The starting design is a 71-residue minibinder set against a bacterial threonyl-tRNA synthetase editing domain-containing protein.

Target sequence: MRLLIWHVEKFVCKITERGRSPIVEEFDDPVTAVENALLLLVSVEKADEADPAGVVRKAVDEIAAHAAQLKVDTVVVHPFAHLFGELSRPRTAVKVLDAVAEGLRAHGLTAIRTPFGWFNELEIKAKGHPLSRLARIITSDQA

Starting binder sequence: SNYENWSEEELKEEIERLAREVEENREELARQTGFSEAELFAIGVFAEMFAREASIEELRRILRALERVAQ

A model of the two together, with the target as the first chain:
Amino acid sequence: MRLLIWHVEKFVCKITERGRSPIVEEFDDPVTAVENALLLLVSVEKADEADPAGVVRKAVDEIAAHAAQLKVDTVVVHPFAHLFGELSRPRTAVKVLDAVAEGLRAHGLTAIRTPFGWFNELEIKAKGHPLSRLARIITSDQA
Amino acid sequence: SNYENWSEEELKEEIERLAREVEENREELARQTGFSEAELFAIGVFAEMFAREASIEELRRILRALERVAQ
Repeated sequence: MRLLIWHVEKFVCKITERGRSPIVEEFDDPVTAVENALLLLVSVEKADEADPAGVVRKAVDEIAAHAAQLKVDTVVVHPFAHLFGELSRPRTAVKVLDAVAEGLRAHGLTAIRTPFGWFNELEIKAKGHPLSRLARIITSDQA
Repeated sequence: SNYENWSEEELKEEIERLAREVEENREELARQTGFSEAELFAIGVFAEMFAREASIEELRRILRALERVAQ
């Protein structure tokens, strides 16, 4: 899993058009908007298919620790395929994204998961402190 | 370009240069590539951050991918 963790003052995601994925999720509201949150840009990788639960546990532990350090209560789990990795199957990606959001909720966070498979208009106002951006490659212990 | 003979340091320096070029020219590149400006900015930030601890093969992959985005 490849992950960019971004402490944002503002994030707005507006769904525009169907993407090219074989999986395109339904949604009720085309707009997701949050303030003072962690934005998680997530690529689920082919290697994650070997142990999705292990990758999710490691990701949740690291994200929850960062949220606690910054005293941020809201996280956005946003699918983002452009982090230079080899992508998983879309069904695995959706399951992993959902499991990350569920794991973060179990830590007492408000986790919002944006719909998979869409093009979006994005508005991002990042905070400018030394811990506002964190990048990770998370792998399972499976060889 | 052929990066197979480049040192790790040369690869990192070129990644930094191209990532900044993508970030600074994101409005123009958004019109050319179909990415949003926010996505191009995230791509540049991610490339620079991962280059710090990437293997030499990963550095070559990142660099080739950035060239495609910048061209």

The binder's second helix lies across target strands bearing Arg2, Trp6, Leu122, Ala135 and Ile137, and against the target loop residues Phe80, His82, Leu83 and Phe84. Its third helix also covers Phe84 and forms a salt bridge with Arg2. None of these binders was made or tested; structures and outcomes alike are computed.

Trial 1 makes the mutation F50M in the second helix, where binder Phe50 rests on target Ile137. Should we expect it to leave binding intact, or change it?

Result: Change it, for the better, by prediction. Met50 keeps Ile137 and adds target Ala135, perhaps because a flexible chain follows the strand better than a rigid ring. Binder Arg61 also gains a hydrogen bond to the backbone of target Phe84. F50M is carried forward.

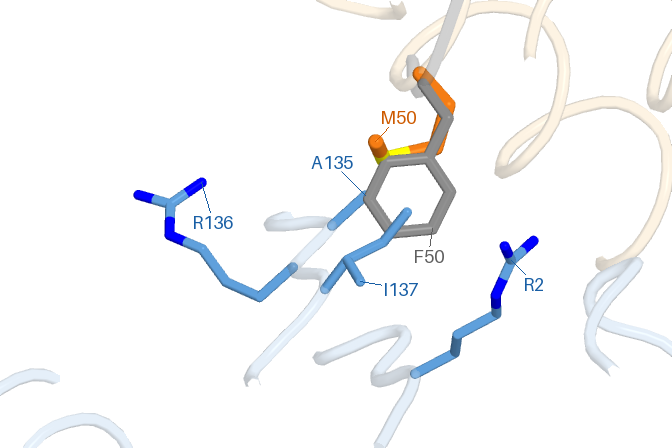
F50M beside target Arg2, Ala135, Arg136 and Ile137, with the old side chain gray, the new one orange and target residues blue. Dashes in these pictures mark polar contacts in a single prediction; the description keeps to bonds found in a majority of the models.

Trial 2 is A42Q/R61E. Binder Ala42 sits against target Trp6 and Phe80, while binder Arg61 bonds to the Phe84 backbone but lies near the similarly charged target Arg2. Is the pair likely to strengthen binding?

Result: No, it is predicted to weaken it greatly, and is dropped. No reliable bound arrangement emerges. Glutamine may be too large for alanine's space, but this trial cannot separate the mutations.

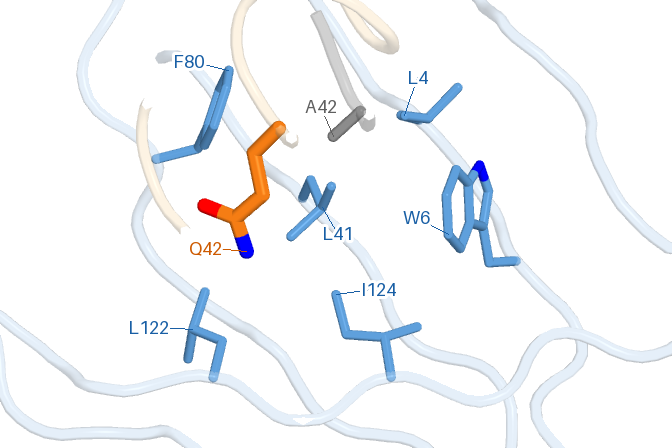
A42Q among target Leu4, Trp6, Phe80 and Ile124.

Trial 3 is L66M, in the third helix, where binder Leu66 now only grazes target Phe84. Would it help or hurt the interaction?

Result: Neither, really, in the prediction. Met66 meets Phe84 more fully, but this exchange of similarly sized hydrophobic chains brings no evident gain. Leucine stays.

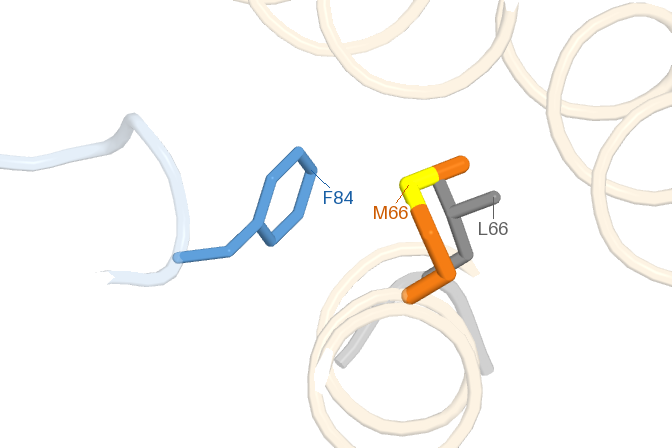
L66M next to target Phe84.

Trial 4 is M49Q/R61E. Binder Met49 lies along target Arg133, Leu134 and Ala135, and binder Arg61 still faces target Arg2. Is the binder improved?

Result: It appears so, with a large predicted gain. Glu61 forms a salt bridge with Arg2, while Gln49 retains Arg133 and Ala135. Binder Glu58 gives up Arg2 for target Ile137, and binder Met50 and Glu53 reach target Arg136, the latter through a salt bridge. Turning repulsion into attraction is a plausible cause, though neither mutation is tested alone. Both are kept, and suspicion for trial 2 now falls mainly on A42Q.

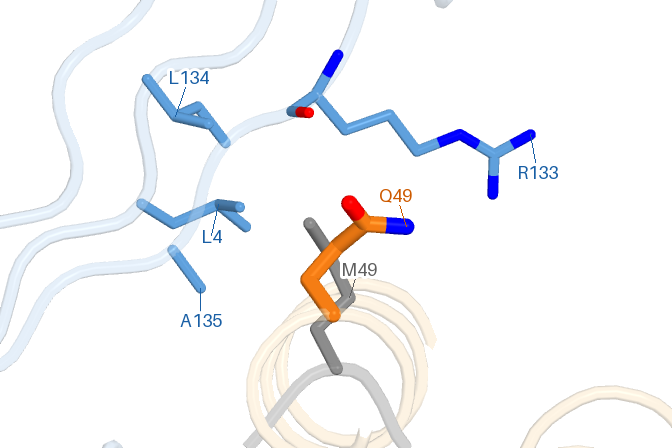
M49Q with target Leu4, Arg133, Leu134 and Ala135.

Trial 5 is A38Y/F46L/E48Y. Binder Ala38 touches target Leu122, binder Phe46 nestles among target Arg2, Leu3, Leu83, Phe84 and Ala135, and binder Glu48 skims target Arg133. Does the combination weaken binding?

Result: Yes, predicted binding falls sharply, with no convincing complex. Leucine may underfill the space around position 46, or either tyrosine may crowd the interface. None is kept.

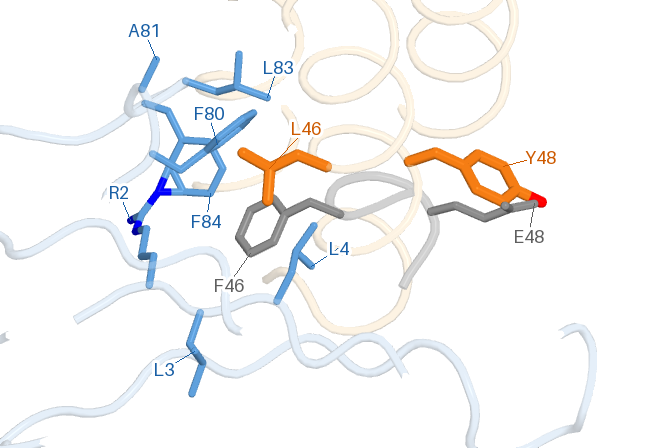
F46L and E48Y, shown with target Arg2, Leu3, Leu83 and Phe84.

Trial 6 is F35Y/E39Y/F41M. Binder Phe35, in a loop, touches target His82, while Glu39 and Phe41 in the second helix meet target Phe80 and Trp6, respectively. How does this variant compare with the best design so far?

Result: It is predicted to underperform by a wide margin, and is set aside. Tyr39 adds His82 and Met41 adds target Ile124, but Tyr35 has no stable partner. Losing the loop contact or the ring at 41 may outweigh those additions.

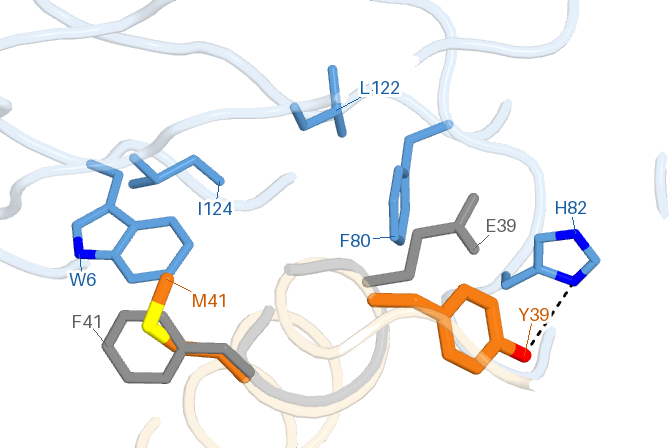
E39Y and F41M with target Trp6, Phe80, His82 and Ile124.

Trial 7 is E48D/E53Q/E58H. Binder Glu48 brushes target Arg133, binder Glu53 pairs from a loop with target Arg136, and binder Glu58 leans on target Ile137. Should we expect binding to stay intact, or change?

Result: Change, for the better, as modelled. Gln53 trades the salt bridge for hydrogen bonds to Arg136 and the backbone of target Ala135. His58 keeps Ile137, and Asp48 makes no lasting contact. The hydrogen bonds may secure the loop, although credit belongs to the set. All three are carried forward.

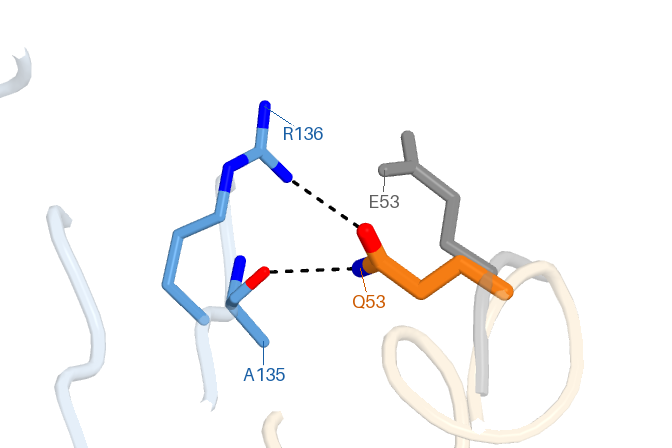
E53Q beside target Ala135 and Arg136.

Trial 8 is F35Y/E61D/A65I. Binder Phe35 contacts target His82, binder Glu61 bridges to target Arg2, and binder Ala65 lies against target Phe84. Is this likely to strengthen binding?

Result: No, expected binding is much weaker, and the set is discarded. The binder's placement becomes uncertain. Aspartate may be too short for the salt bridge, or isoleucine too bulky beside Phe84. F35Y features in a second setback, again with other mutations.

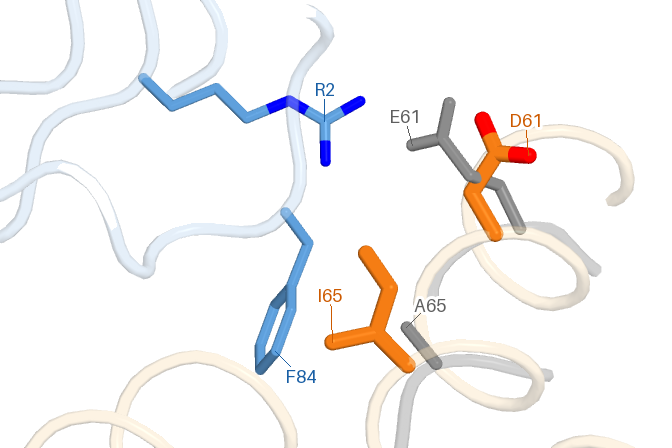
A65I and E61D with target Arg2 and Phe84.

Trial 9 is I43L, where binder Ile43 fits against target His82 and Phe84. Would it help or hurt?

Result: Hurt, and badly, according to the prediction. Leu43 touches the same residues, so the contacts do not explain the loss. The position of the side chain's branch may matter to the fit. Isoleucine stays.

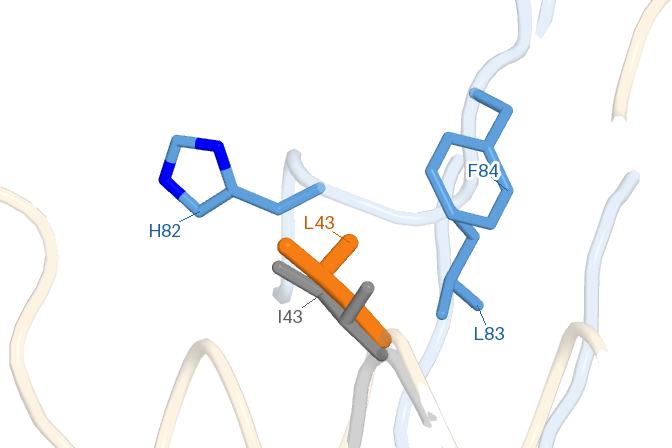
I43L against target His82, Leu83 and Phe84.

Trial 10 is Q49Y/E61W. Binder Gln49 rests on target Arg133 and Ala135, and binder Glu61 pairs with target Arg2. Is the binder improved?

Result: It appears not; computed binding worsens greatly, and no dependable complex is found. Tryptophan cannot make the salt bridge, and either ring could be hard to accommodate. Neither is kept.

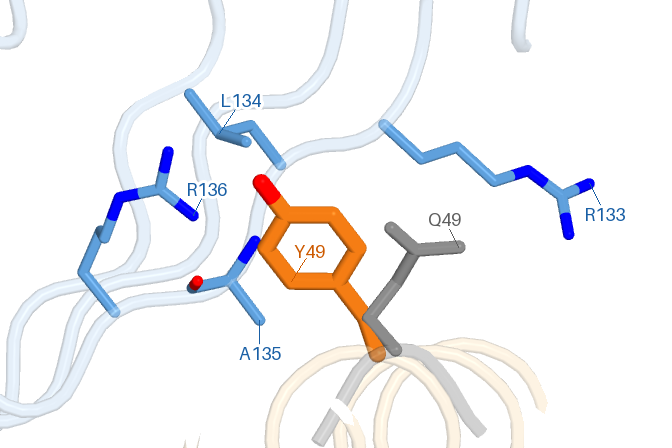
Q49Y, laid onto the earlier design's pose, with target Arg133, Leu134, Ala135 and Arg136.

Trial 11 is I62Y/V69Y, in the third helix. Binder Ile62 presses on target Phe84, which binder Val69 only just reaches. Does this weaken binding?

Result: Yes, severely, in the model, which cannot place the binder with confidence. Two large polar rings may disturb how the helix fits around Phe84. The best design so far stands.

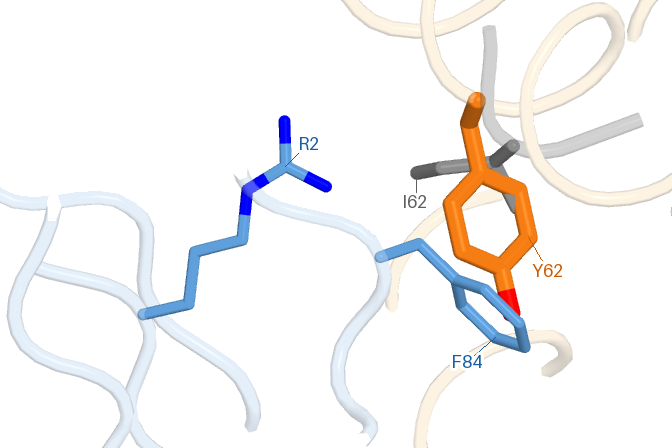
I62Y near target Arg2 and Phe84.

Trial 12 is L66P, at the binder leucine that lightly touches target Phe84. How does it compare with the best design so far?

Result: It is predicted to fall far short, with no trustworthy bound position, and is dropped. Proline lacks the backbone hydrogen needed for helical hydrogen bonding, so it probably distorts a helix that tolerates methionine.

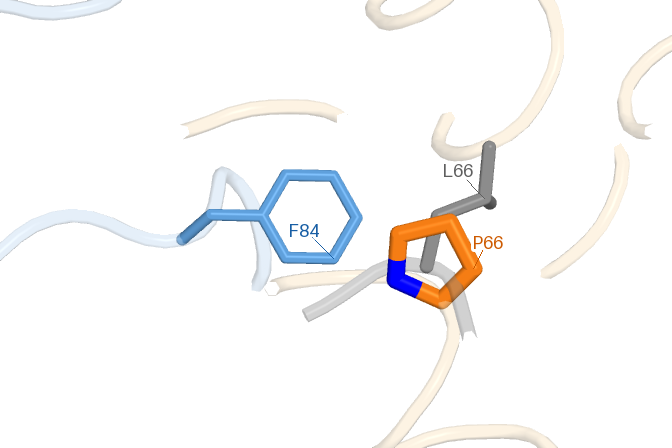
L66P beside target Phe84.

Trial 13 is A42V/F46R/A65Y. Binder Ala42 and Ala65 touch target Phe80 and Phe84, respectively, and binder Phe46 fills the space between target Arg2, Leu83 and their neighbours. Is this likely to strengthen binding?

Result: No, a large loss is predicted, with no settled binding mode. Arginine would bring positive charge into a largely hydrophobic site beside Arg2, and enlarging either alanine could add crowding. All three are discarded.

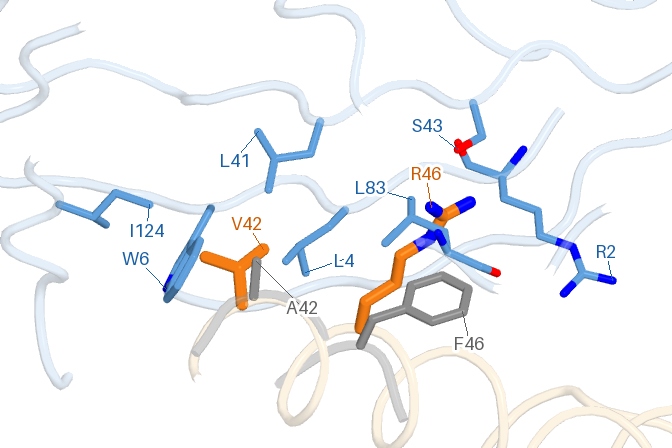
F46R and A42V, laid onto the earlier design's pose, with target Arg2, Leu4, Trp6 and Leu83.

Trial 14 is A38H/A42P/I43N. Binder Ala38 meets target Leu122, binder Ala42 meets target Phe80, and binder Ile43 meets target His82 and Phe84. Would these mutations help or hurt?

Result: Hurt, by a large predicted margin, and none is retained. Without a credible complex, chemistry offers the clues: proline may bend the main binding helix, and asparagine puts a polar group at a hydrophobic contact.

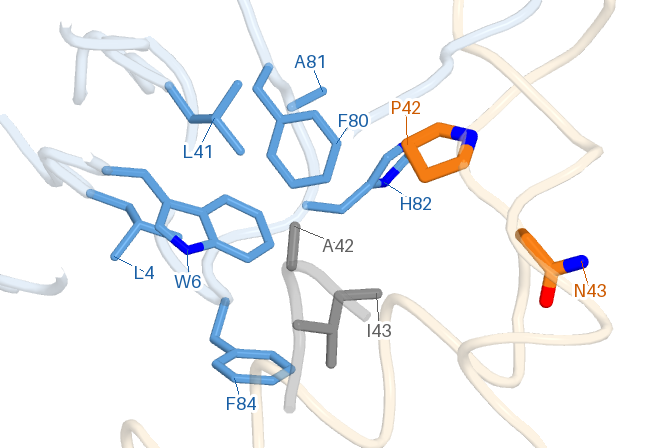
A42P and I43N, laid onto the earlier design's pose, with target Trp6, Phe80, His82 and Phe84.

Trial 15 is A47W/Q53N. Binder Ala47 has a glancing contact with target Phe84, and binder Gln53 hydrogen bonds to target Ala135 and Arg136. Is the binder improved?

Result: It appears not; modelled binding is far worse. Binder Trp47 and Val69 engage Phe84, but Phe46 and Ile62 lose it, and His58 loses target Ile137. Asn53 holds neither hydrogen bond. The big ring probably displaces its neighbours, while the shorter amide may not reach. Both are dropped.

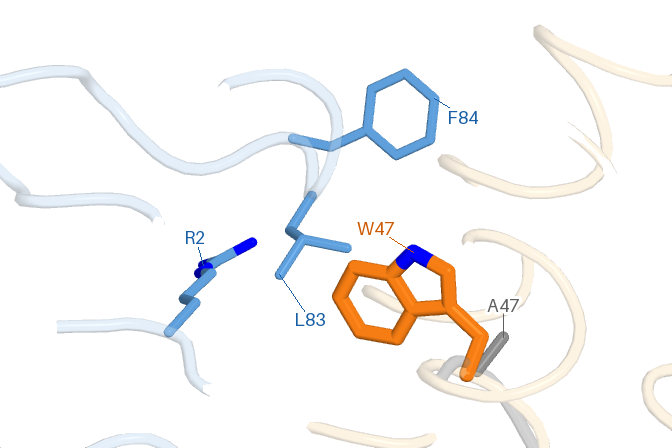
A47W with target Arg2, Leu83 and Phe84.

Trial 16 is F46W. Binder Phe46 is surrounded by target Arg2, Leu3, Leu83, Phe84 and Ala135. Does the mutation weaken binding?

Result: No, it is predicted to strengthen it. Trp46 extends to target Leu4 and Ile137 and hydrogen bonds to the Leu3 backbone. The larger ring probably fills the site better while offering a donor that phenylalanine lacks. Elsewhere, binder Glu23 pairs with target Arg133, binder Glu39 reaches target His82, and binder Val69 replaces Ile62 on Phe84. F46W is carried forward.

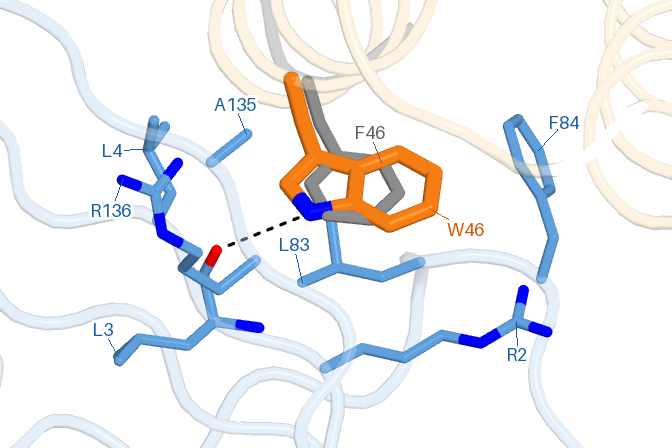
F46W among target Arg2, Leu3, Leu4, Leu83, Phe84 and Ala135.

Trial 17 is W46F/H58D. Binder Trp46 spans target strands and loop and bonds to target Leu3, while binder His58 rests on target Ile137. Does the pair weaken binding?

Result: Yes, predicted binding drops steeply. Phe46 lacks the hydrogen bond and the reach to target Leu4 and Ile137, and binder Glu23 loses its salt bridge. Asp58 still touches Ile137. Undoing the previous gain probably contributes, though aspartate may carry its own cost. Neither is kept.

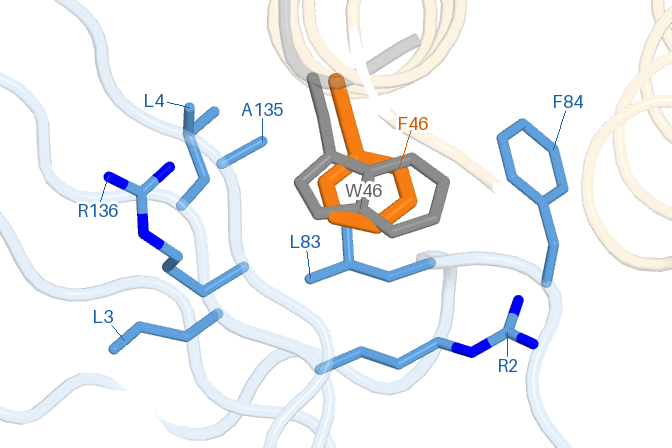
W46F among target Arg2, Leu3, Leu4, Leu83, Phe84 and Ala135.

Trial 18 is L66Y, where binder Leu66 now sits against target Phe84. How does it compare with the best design so far?

Result: It is expected to underperform greatly. Tyr66 finds no consistent target contact, and binder Glu23, Glu39 and Phe41 lose target Arg133, His82 and Ala126, respectively. A bulky ring may shift the helices where leucine or methionine fits. Leucine stays.

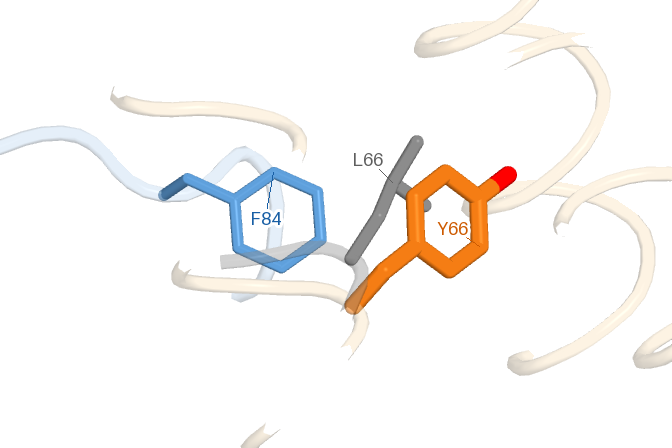
L66Y near target Phe84.

Trial 19 is A65Y, at the binder alanine facing target Phe84. Should we expect it to leave binding intact, or change it?

Result: Change it, for the worse, by prediction. Tyr65 still touches Phe84, so the contacts give no clear cause. Alanine may let the helix approach more closely, and it is retained.

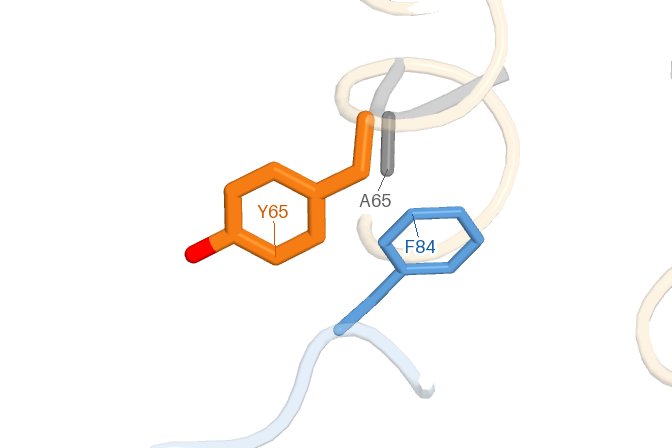
A65Y against target Phe84.

The best design overall comes from trial 16. It carries F46W/E48D/M49Q/F50M/E53Q/E58H/R61E, has a confidently modelled interface, and is predicted to bind far better than the start.

Final binder sequence: SNYENWSEEELKEEIERLAREVEENREELARQTGFSEAELFAIGVWADQMARQASIEHLREILRALERVAQ

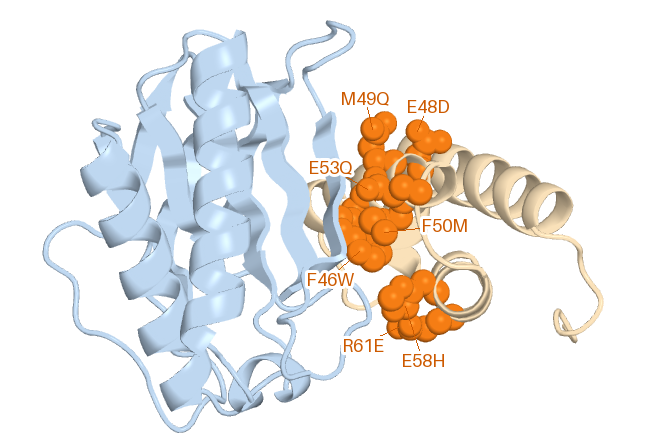
The whole final complex, with the target pale blue, the binder pale orange and side chains that differ from the start as orange spheres.

The predictions favor a binder anchored by tryptophan at 46, which fills the space between the target's strands and its Leu83 and Phe84 while bonding to the Leu3 backbone. Around it, they favor isoleucine at 43 against target His82 and Phe84, methionine at 50 along target Ala135 to Ile137, and alanine at 65 with leucine or methionine at 66 over Phe84. Binder Phe35, Ala38, Phe41 and Ala42 appear worth preserving, though they are changed only in combinations.

At the polar edge, the favored design offers Glu61 to target Arg2, Gln49 to Arg133, Gln53 to Ala135 and Arg136, and His58 to Ile137, all on evidence from grouped mutations. The predictions argue against positive charge near target Arg2, proline within the binding helices, and added bulky rings around target Phe84 outside position 46.